# Reading a nanobody interface, mutation by mutation

The target is the sulfate transporter/antisigma-factor antagonist STAS from Magnetobacterium.

Target sequence: MLVNMERNKTMHRLTVDGEMTIVNAVELKKVFVDSLEGCSEVEVDLSRVSEFDSAGFQLLLALKLATQKQNKGFRVTAHSPSTTQALKLYNMKGEF

Starting nanobody, numbered sequentially along its chain: EVQLVESGGGLVQAGGSLRLSCVASGITIDDKMMAWYRQPPGNERDWVATILDDLTAYADSVKGRFTVSRDNAKNTLYLQMNSLEPEDTATYYCWDLDTHIWGQGTLVTVSS

Backbone model:
């Protein structure tokens, strides 16, 4: 299970390929925190997320809130079936 | 041992208000990401509100009616619920991102 970060000028792109769950939460948090250094924008590609639970949701929300605090851009570029279903359940589909 | 204990639930008429508390022990909640969730009878647990430092976020269904806050001196997370509706009936839980601990929940029943 991999989180890949690509740096393109002042934008950092995160691609999550695997589970955004309690099992991976520590690793995800570390990469999300690291992604905030040296950028003005963070983009997240969730299209390959296979499982997404409450921990995954809160980590994604934490990243969005952190970019707001630092006056950085934030966008989710793509979703998977699991992230779409979870965000619909939380009535947050439009926020990501 | 880390423990979260919710309280403040009860029976309230529609249009009323309640304040829920979540007292933490075993951790300091300062600057932590904390959240409120709720589980309506017979349904899955839904997200309600999140606080991180001075930033807050709310589910659309509660925006403008609910306010999350914390009191670091009391190590307590709060949820102020105003203009309550029968749809707000649920067991309310607090949750901590770092420990992934849930509280035991406090029941809120809103009657029409």
């Amino acid at each position: 299970m991999l989180v890949n970060m690509e740096r393109n000028k002042t934008m950092h792109r995160l691609t999550v390929d695997g589970e955004m769950t309690i099992v991976n939460a520590v690793e995800l948090k570390k990469v999300f925190v690291d992604s905030l250094e040296g950028c003005s924008e963070v983009e997240v590609d969730l299209s390959r997320v296979s499982e997404f639970d409450s921990a995954g949701f809160q980590l994604l929300l934490a990243l969005k809130l952190a970019t707001q605090k630092q006056n950085k851009g934030f966008r989710v570029t793509a979703h998977s079936p699991s992230t779409t279903q979870a965000l619909k359940l939380y009535n947050m589909k439009g926020e990501f | 041992e880390v423990q979260l204990v919710e309280s403040g639930g009860g029976l309230v008429q529609a249009g009323g208000s309640l304040r829920l508390s979540c007292v933490a022990s075993g951790i300091t909640i300062d600057d932590k990401m904390m959240a409120w969730y709720r589980q309506p009878p017979g349904n899955e647990r839904d997200w309600v509100a999140t606080i991180l430092d001075d930033l807050t976020a709310y589910a659309d269904s509660v925006k403008g009616r609910f306010t999350v806050s914390r009191d670091n001196a009391k190590n307590t997370l709060y949820l102020q619920m105003n203009s309550l509706e029968p749809e707000d009936t649920a067991t309310y839980y607090c949750w901590d991102l770092d420990t992934h601990i849930w509280g035991q929940g406090t029941l809120v029943t809103v009657s029409s």

Each mutation's effect is inferred from how a predictive model rates the interface, so structures and outcomes alike are computed, not measured.

## 1. Position 57

In the binder's CDR2, A57 rests against the target's L61. What happens when this small side chain grows, with A to I at position 57?

Result: The predicted effect is strongly negative, and the starting design stays. The model cannot place the variant reliably on the target. Isoleucine's branched bulk may be hard to accommodate in this design.

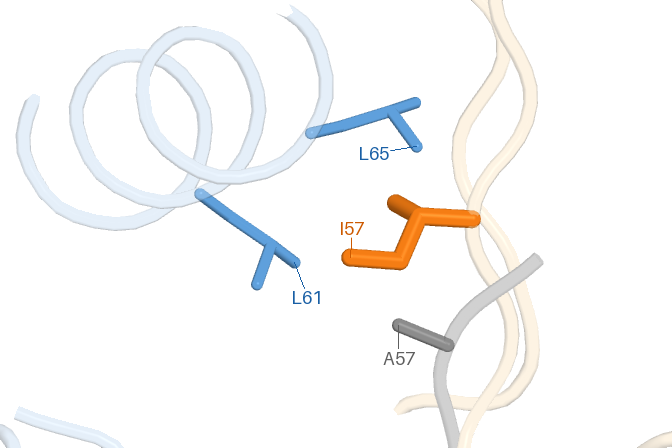
A to I at position 57 near target L61 and L65, with the old side chain gray, the new one orange and target residues blue. Dashes in these pictures mark polar contacts in a single prediction; the text follows the consensus of the predictions, so the two can differ.

## 2. Position 55

The binder's L55, also in CDR2, lies against target L65 and K69. Does L to I at position 55, a swap between isomers, matter?

Result: It is predicted to weaken binding greatly and is discarded. No dependable pose emerges. Isoleucine branches closer to the backbone than leucine, so shape may matter here as well as hydrophobicity.

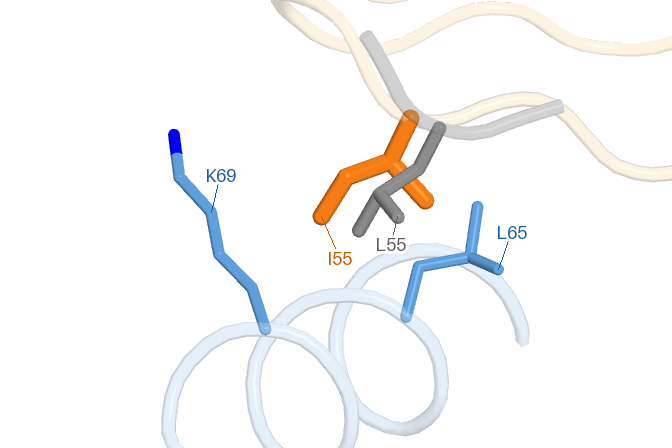
L to I at position 55, beside target L65 and K69.

## 3. Positions 50 and 52

In CDR2, T50 hydrogen-bonds to target Q58 and touches L61, while L52 grazes target A62 and L65. How does the binder take T to N at position 50 together with L to D at position 52?

Result: The pair is predicted to be very harmful and is dropped. The binding pose becomes uncertain. A charge beside nonpolar residues could be costly, as could disturbing the hydrogen bond, but the two cannot be separated.

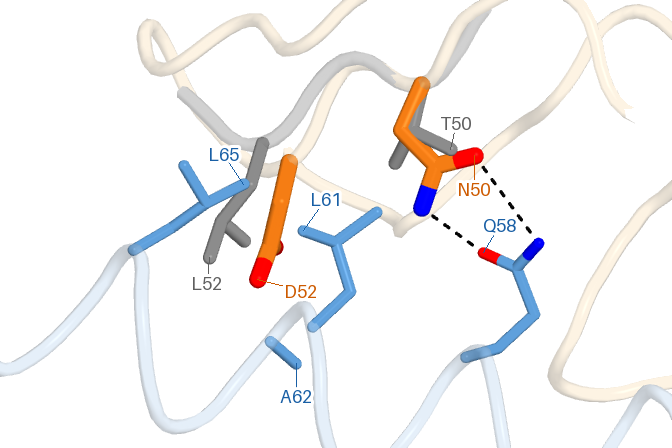
T to N at position 50 and L to D at position 52, with target Q58, L61, A62 and L65.

## 4. Position 33

M33, in the binder's CDR1, contacts Q58, L61 and A62 on a target helix. What does M to L at position 33 do?

Result: The variant is superior by the score and becomes the best design so far. L33 keeps target Q58 and A62 but gives up L61, and the binder's L52 now settles against A62. The shorter, less flexible leucine may let its neighbor fit more snugly.

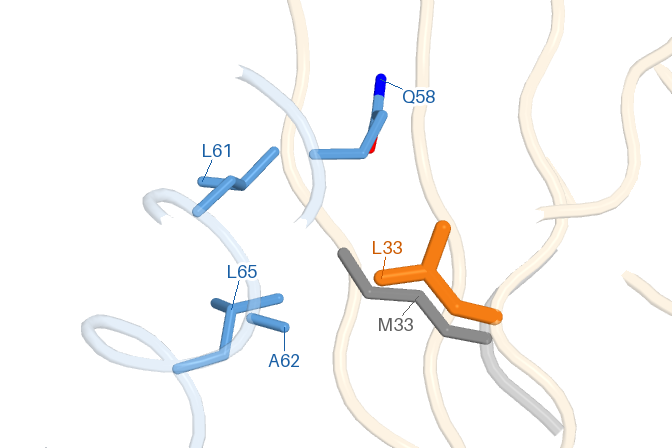
M to L at position 33, near target Q58, L61, A62 and L65.

## 5. Position 53

The binder's D53, in CDR2, forms a salt bridge with target K69. What follows from trading charge for a large ring, with D to W at position 53?

Result: The predicted effect is sharply negative, so the mutation is set aside. The model finds no convincing pose. In this design, tryptophan may offer too little to replace the salt bridge.

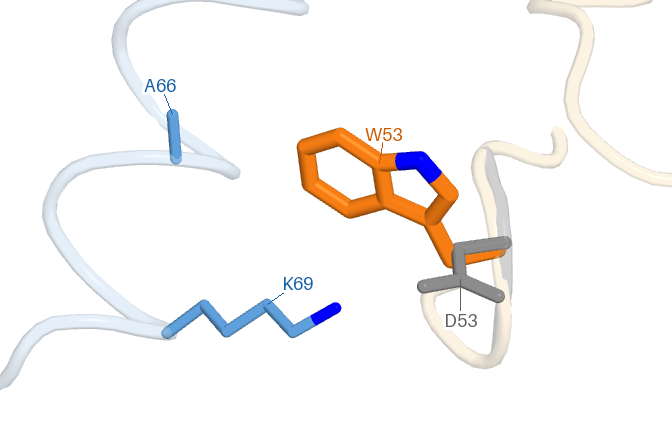
D to W at position 53, with the variant laid onto the earlier design's pose near target A66 and K69.

## 6. Position 56

T56, in the binder's CDR2, only brushes target L65. Does T to Y at position 56 make a difference?

Result: The mutation is predicted to be harmless but no real help, and it is not adopted. Tyrosine makes just as little contact with L65, which suggests a peripheral position. The salt bridge from binder D98 to target K29 disappears without evident cost.

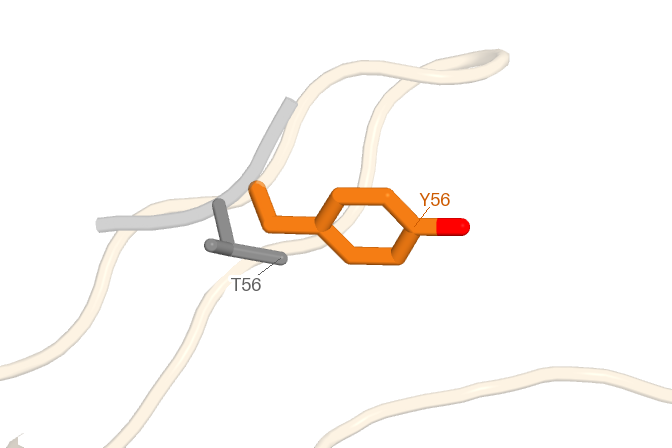
T to Y at position 56, with no target residue close enough to draw.

## 7. Position 95

In the binder's CDR3, W95 presses against target A55 and Q58. What is the effect of removing its rings, with W to A at position 95?

Result: This is predicted to weaken binding severely, and tryptophan stays. The variant has no well-defined pose. Alanine probably leaves a gap where the broad rings covered the target helix.

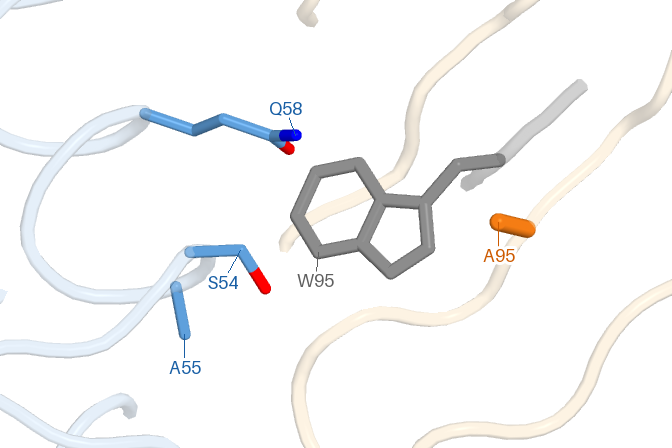
W to A at position 95, near target S54, A55 and Q58.

## 8. Positions 50 and 100

The binder's T50 hydrogen-bonds to target Q58 and touches L61, and H100 in CDR3 meets the target's loop residue I22. How do T to L at position 50 and H to F at position 100 fare together?

Result: They are far inferior by the score, and neither is kept. No trustworthy pose is found. Leucine cannot make threonine's hydrogen bond, a plausible cost, though the phenylalanine could also be responsible.

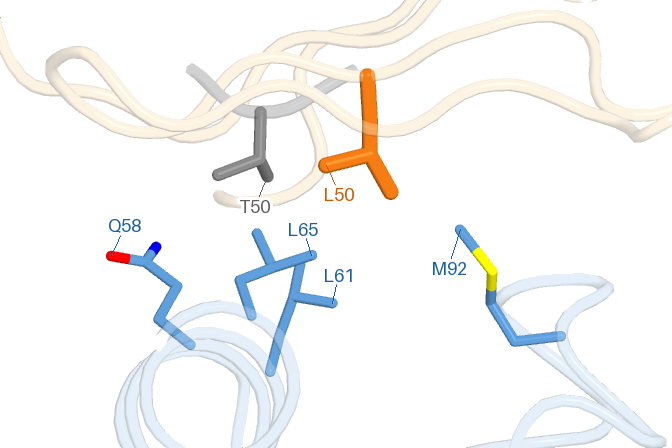
T to L at position 50, with target Q58, L61, L65 and M92.

## 9. Position 97

L97, in the binder's CDR3, touches target L59. What comes of an aromatic ring here, with L to F at position 97?

Result: The mutation is predicted to strengthen binding and joins L33 in the best design so far. F97 retains target L59 and adds A25, K29 and A55. The flat ring seems to span a largely nonpolar patch between helices that leucine only partly covers.

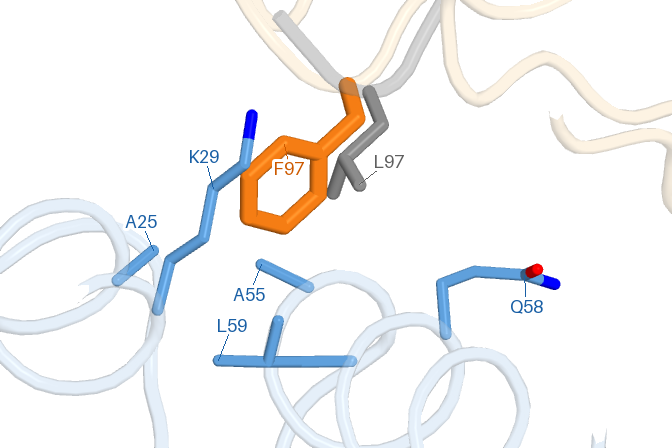
L to F at position 97, among target A25, K29, A55, Q58 and L59.

## 10. Position 55

The binder's L55 lies on target L65 and K69, the latter positively charged. What about L to E at position 55?

Result: Glutamate is predicted to be very harmful and is rejected. The model cannot settle on a pose. Any attraction to the lysine apparently fails to replace leucine's nonpolar fit, which even isoleucine did not reproduce.

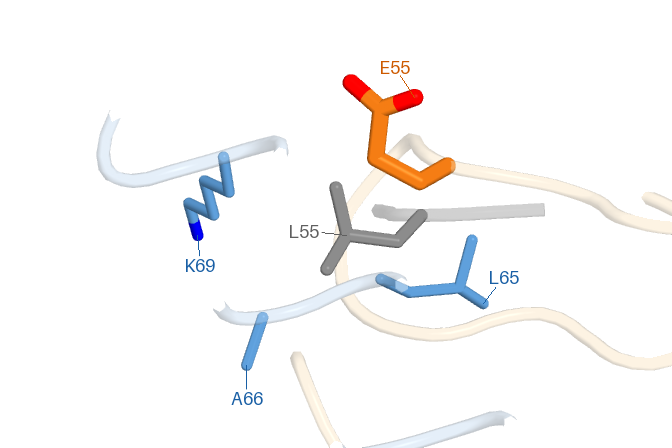
L to E at position 55, near target L65, A66 and K69.

## 11. Position 52

The binder's L52 now sits on target A62. How does the interface respond to L to W at position 52?

Result: The predicted effect is positive, and W52 is carried forward. It reaches target K29, V33, A62 and A66, bridging two helices. Binder F97 gains target V26, and H100 hydrogen-bonds to the backbone of target I22.

The wider packing seems to outweigh several losses: binder L33 leaves target A62, and the salt bridges from binder D53 to K69 and from D98 to K29 both go.

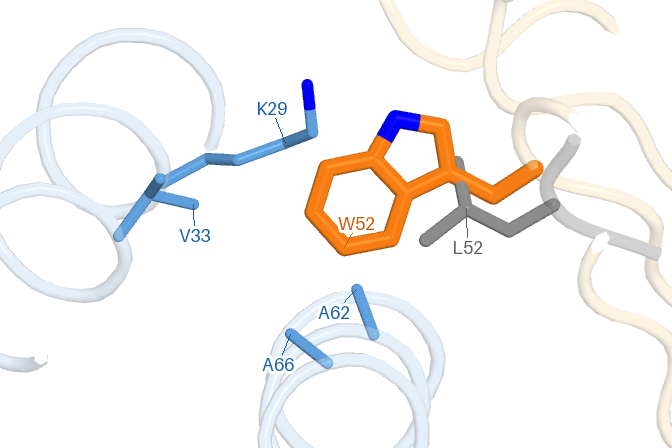
L to W at position 52, with target K29, V33, A62 and A66.

## 12. Position 35

A35, in the binder's CDR1, makes only marginal contact with target Q58. What does a longer, polar side chain bring, with A to Q at position 35?

Result: The variant is much inferior by the score and is abandoned. Its placement on the target is unresolved. Glutamine may crowd a site with room only for a small residue.

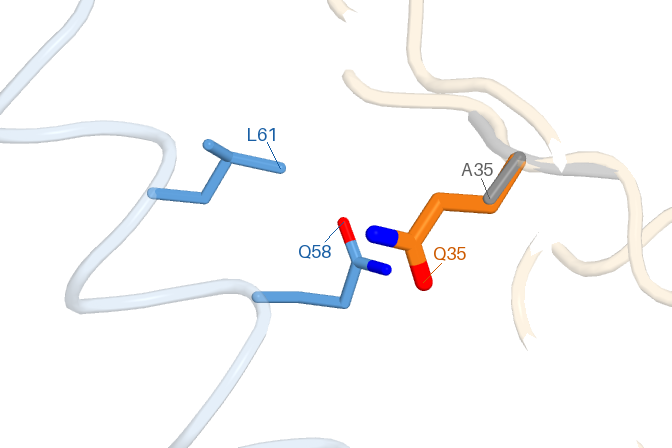
A to Q at position 35, with the variant laid onto the earlier design's pose near target Q58 and L61.

## 13. Positions 53 and 57

In the best design so far, D53 has no stable contact with the target, and A57 touches target L61 and L65. What happens when D to W at position 53 and A to I at position 57 are made together?

Result: The pair is predicted to be helpful, and both are kept. W53 lies against target A66 and K69, while I57 contacts L61, K64 and L65. Binder W52 shifts from target A66 to L65, L55 gains target Q68, and D98 regains its salt bridge to K29. Binder T50 loses target L61, and D54 loses a salt bridge to K69.

Each mutation alone was predicted to be very harmful in an earlier design. With D53's salt bridge already gone, replacing it may now cost little. The reversal could reflect the changed surroundings, the pairing or both, so neither mutation gets sole credit.

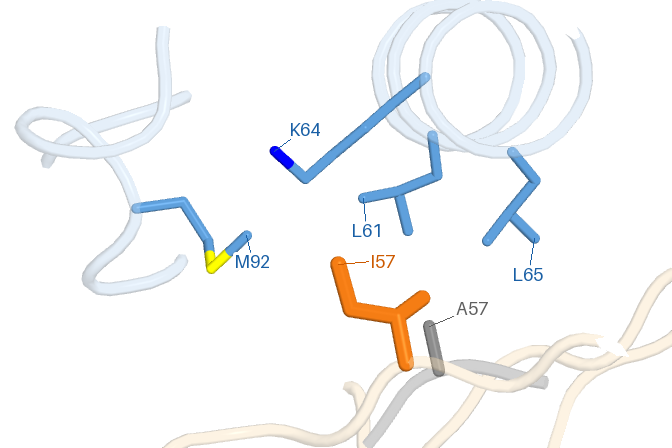
A to I at position 57, with target L61, K64, L65 and M92.

## 14. Positions 52 and 98

The binder's W52 covers target K29, V33, A62 and L65, and D98 in CDR3 pairs with the charge of K29. What do W to Y at position 52 and D to M at position 98 do?

Result: Together they are predicted to weaken binding substantially, so both are dropped. Y52 adds a hydrogen bond to target K29 but no longer reaches V33. M98 touches target V26 and forms no salt bridge. The smaller ring, the missing charge or both may account for the decline.

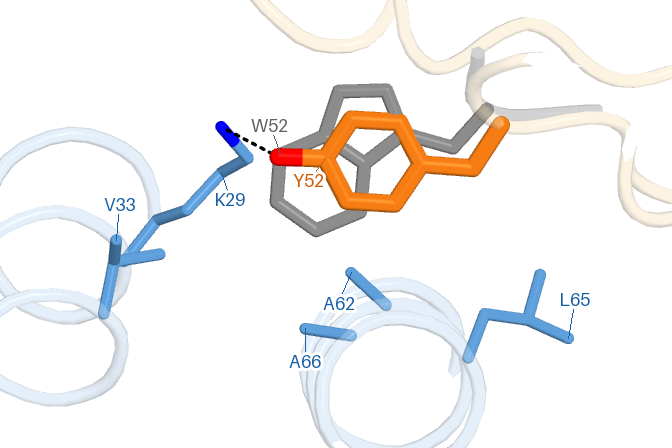
W to Y at position 52, among target K29, V33, A62, L65 and A66.

## 15. Positions 97 and 98

The binder's F97 contacts target A25, V26, K29, Q58 and L59, while D98 makes its salt bridge to K29. How does CDR3 handle F to Y at position 97 with D to N at position 98?

Result: The predicted effect is heavily negative, and neither is retained. Y97 hydrogen-bonds to the backbone of target A25 and touches A55, but loses V26 and Q58. N98 hardly reaches K29. Binder L33 gains target Q58, while W52 loses L65 and L55 loses Q68. The new hydrogen bond apparently cannot offset the altered packing and lost charge.

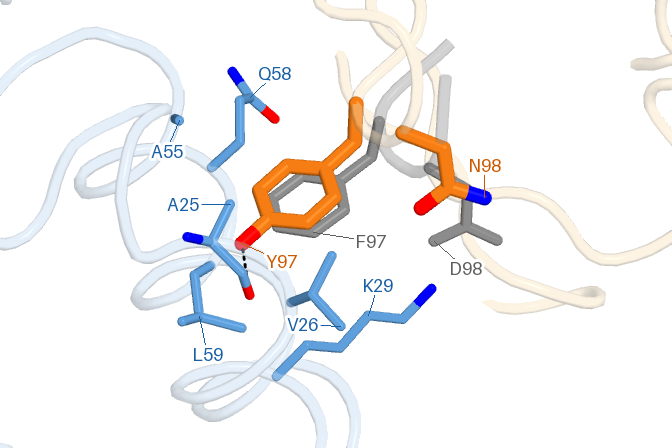
F to Y at position 97 and D to N at position 98, with target A25, V26, K29, A55, Q58 and L59.

## 16. Position 54

D54, in the binder's CDR2, has just a glancing contact with target K69. What is the consequence of D to I at position 54?

Result: The mutation is predicted to be highly harmful, and aspartate remains. No reliable pose is obtained. So faint a contact does not explain this, though aspartate may support the loop's turn or attract the nearby lysine.

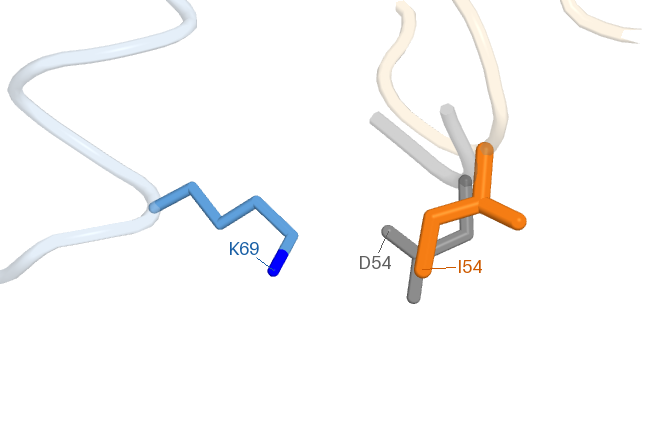
D to I at position 54, near target K69.

## 17. Position 57

The binder's I57 rests on target L61, K64 and L65. What does further bulk do, with I to W at position 57?

Result: Tryptophan is markedly inferior by the score, so isoleucine stays. W57 keeps those contacts and adds target M92. Binder W52 gains target A66, while L55 loses Q68. The contacts give no clear explanation, although the large rings may strain the fit of CDR2.

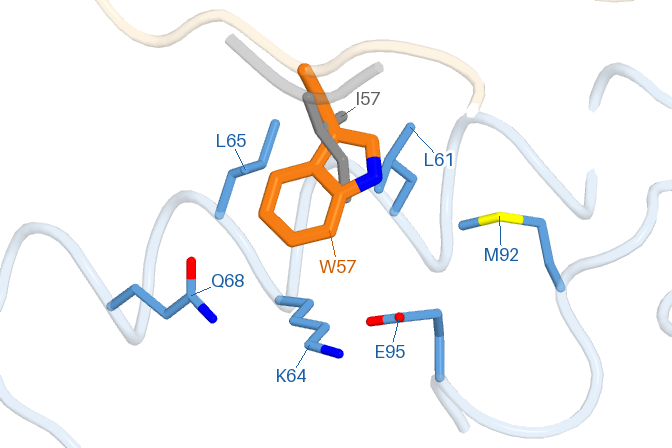
I to W at position 57, with target L61, K64, L65, Q68, M92 and E95.

## 18. Positions 52 and 55

The binder's W52 spans target K29, V33, A62 and L65, and L55 touches target L65, Q68 and K69. What results from W to M at position 52 and L to I at position 55?

Result: The combination is predicted to weaken binding considerably and is not adopted. M52 loses target K29 and V33, and I55 loses Q68. Binder L33 gains target Q58 and D54 forms a salt bridge to K69, but these apparently cannot make up for the reduced packing. Either mutation could contribute.

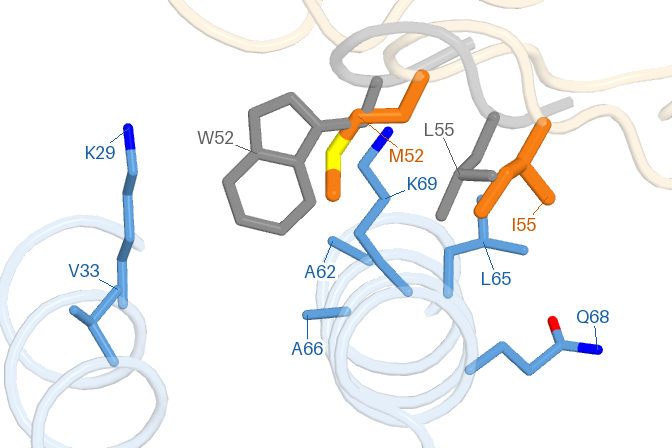
W to M at position 52 and L to I at position 55, with target K29, V33, A62, L65, A66, Q68 and K69.

## What this target wants from a binder

The best design overall is variant 13, carrying L33, W52, W53, I57 and F97. It is far superior to the start by the score, and its interface is predicted with confidence.

Final sequence: EVQLVESGGGLVQAGGSLRLSCVASGITIDDKLMAWYRQPPGNERDWVATIWWDLTIYADSVKGRFTVSRDNAKNTLYLQMNSLEPEDTATYYCWDFDTHIWGQGTLVTVSS

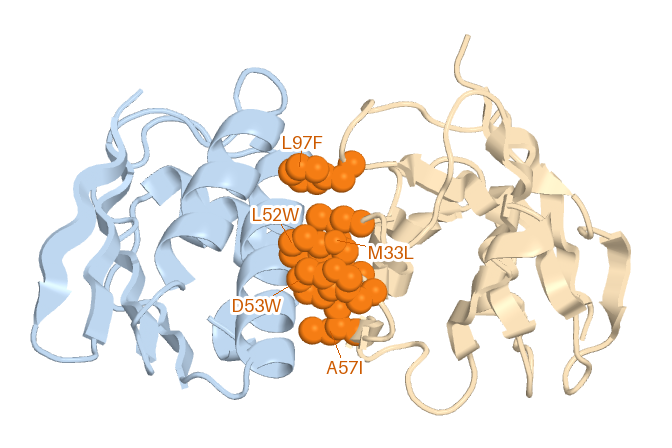
The whole final complex, with the target pale blue, the binder pale orange and the side chains that differ from the start as orange spheres.

The predictions favor broad nonpolar coverage of the target's helices. On the binder, that means large aromatics: W52 reaching from target K29 and V33 to A62 and L65, F97 over A25, V26 and L59, and W95 against Q58. Along the target's stretch from L61 to K69, they favor binder L55, with W53 and I57 supported only as a pair in the later design. Leucine is preferred to methionine at binder position 33.

Polar contacts accompany this packing. Binder Y37 and T50 hydrogen-bond to target Q58, H100 to the backbone of I22, and D98 pairs with K29. T50, D98 and H100 are changed only alongside other residues, so their individual worth is uncertain. Framework Y37 is untested, as is W47, which covers target F57, L61, Y90 and M92.

The predictions argue against shrinking binder W95, putting glutamine at 35 or tryptophan at 57, replacing L55 with isoleucine or glutamate, and replacing D54 with isoleucine. An added contact does not guarantee a predicted gain, and a mutation's effect can depend on the residues around it.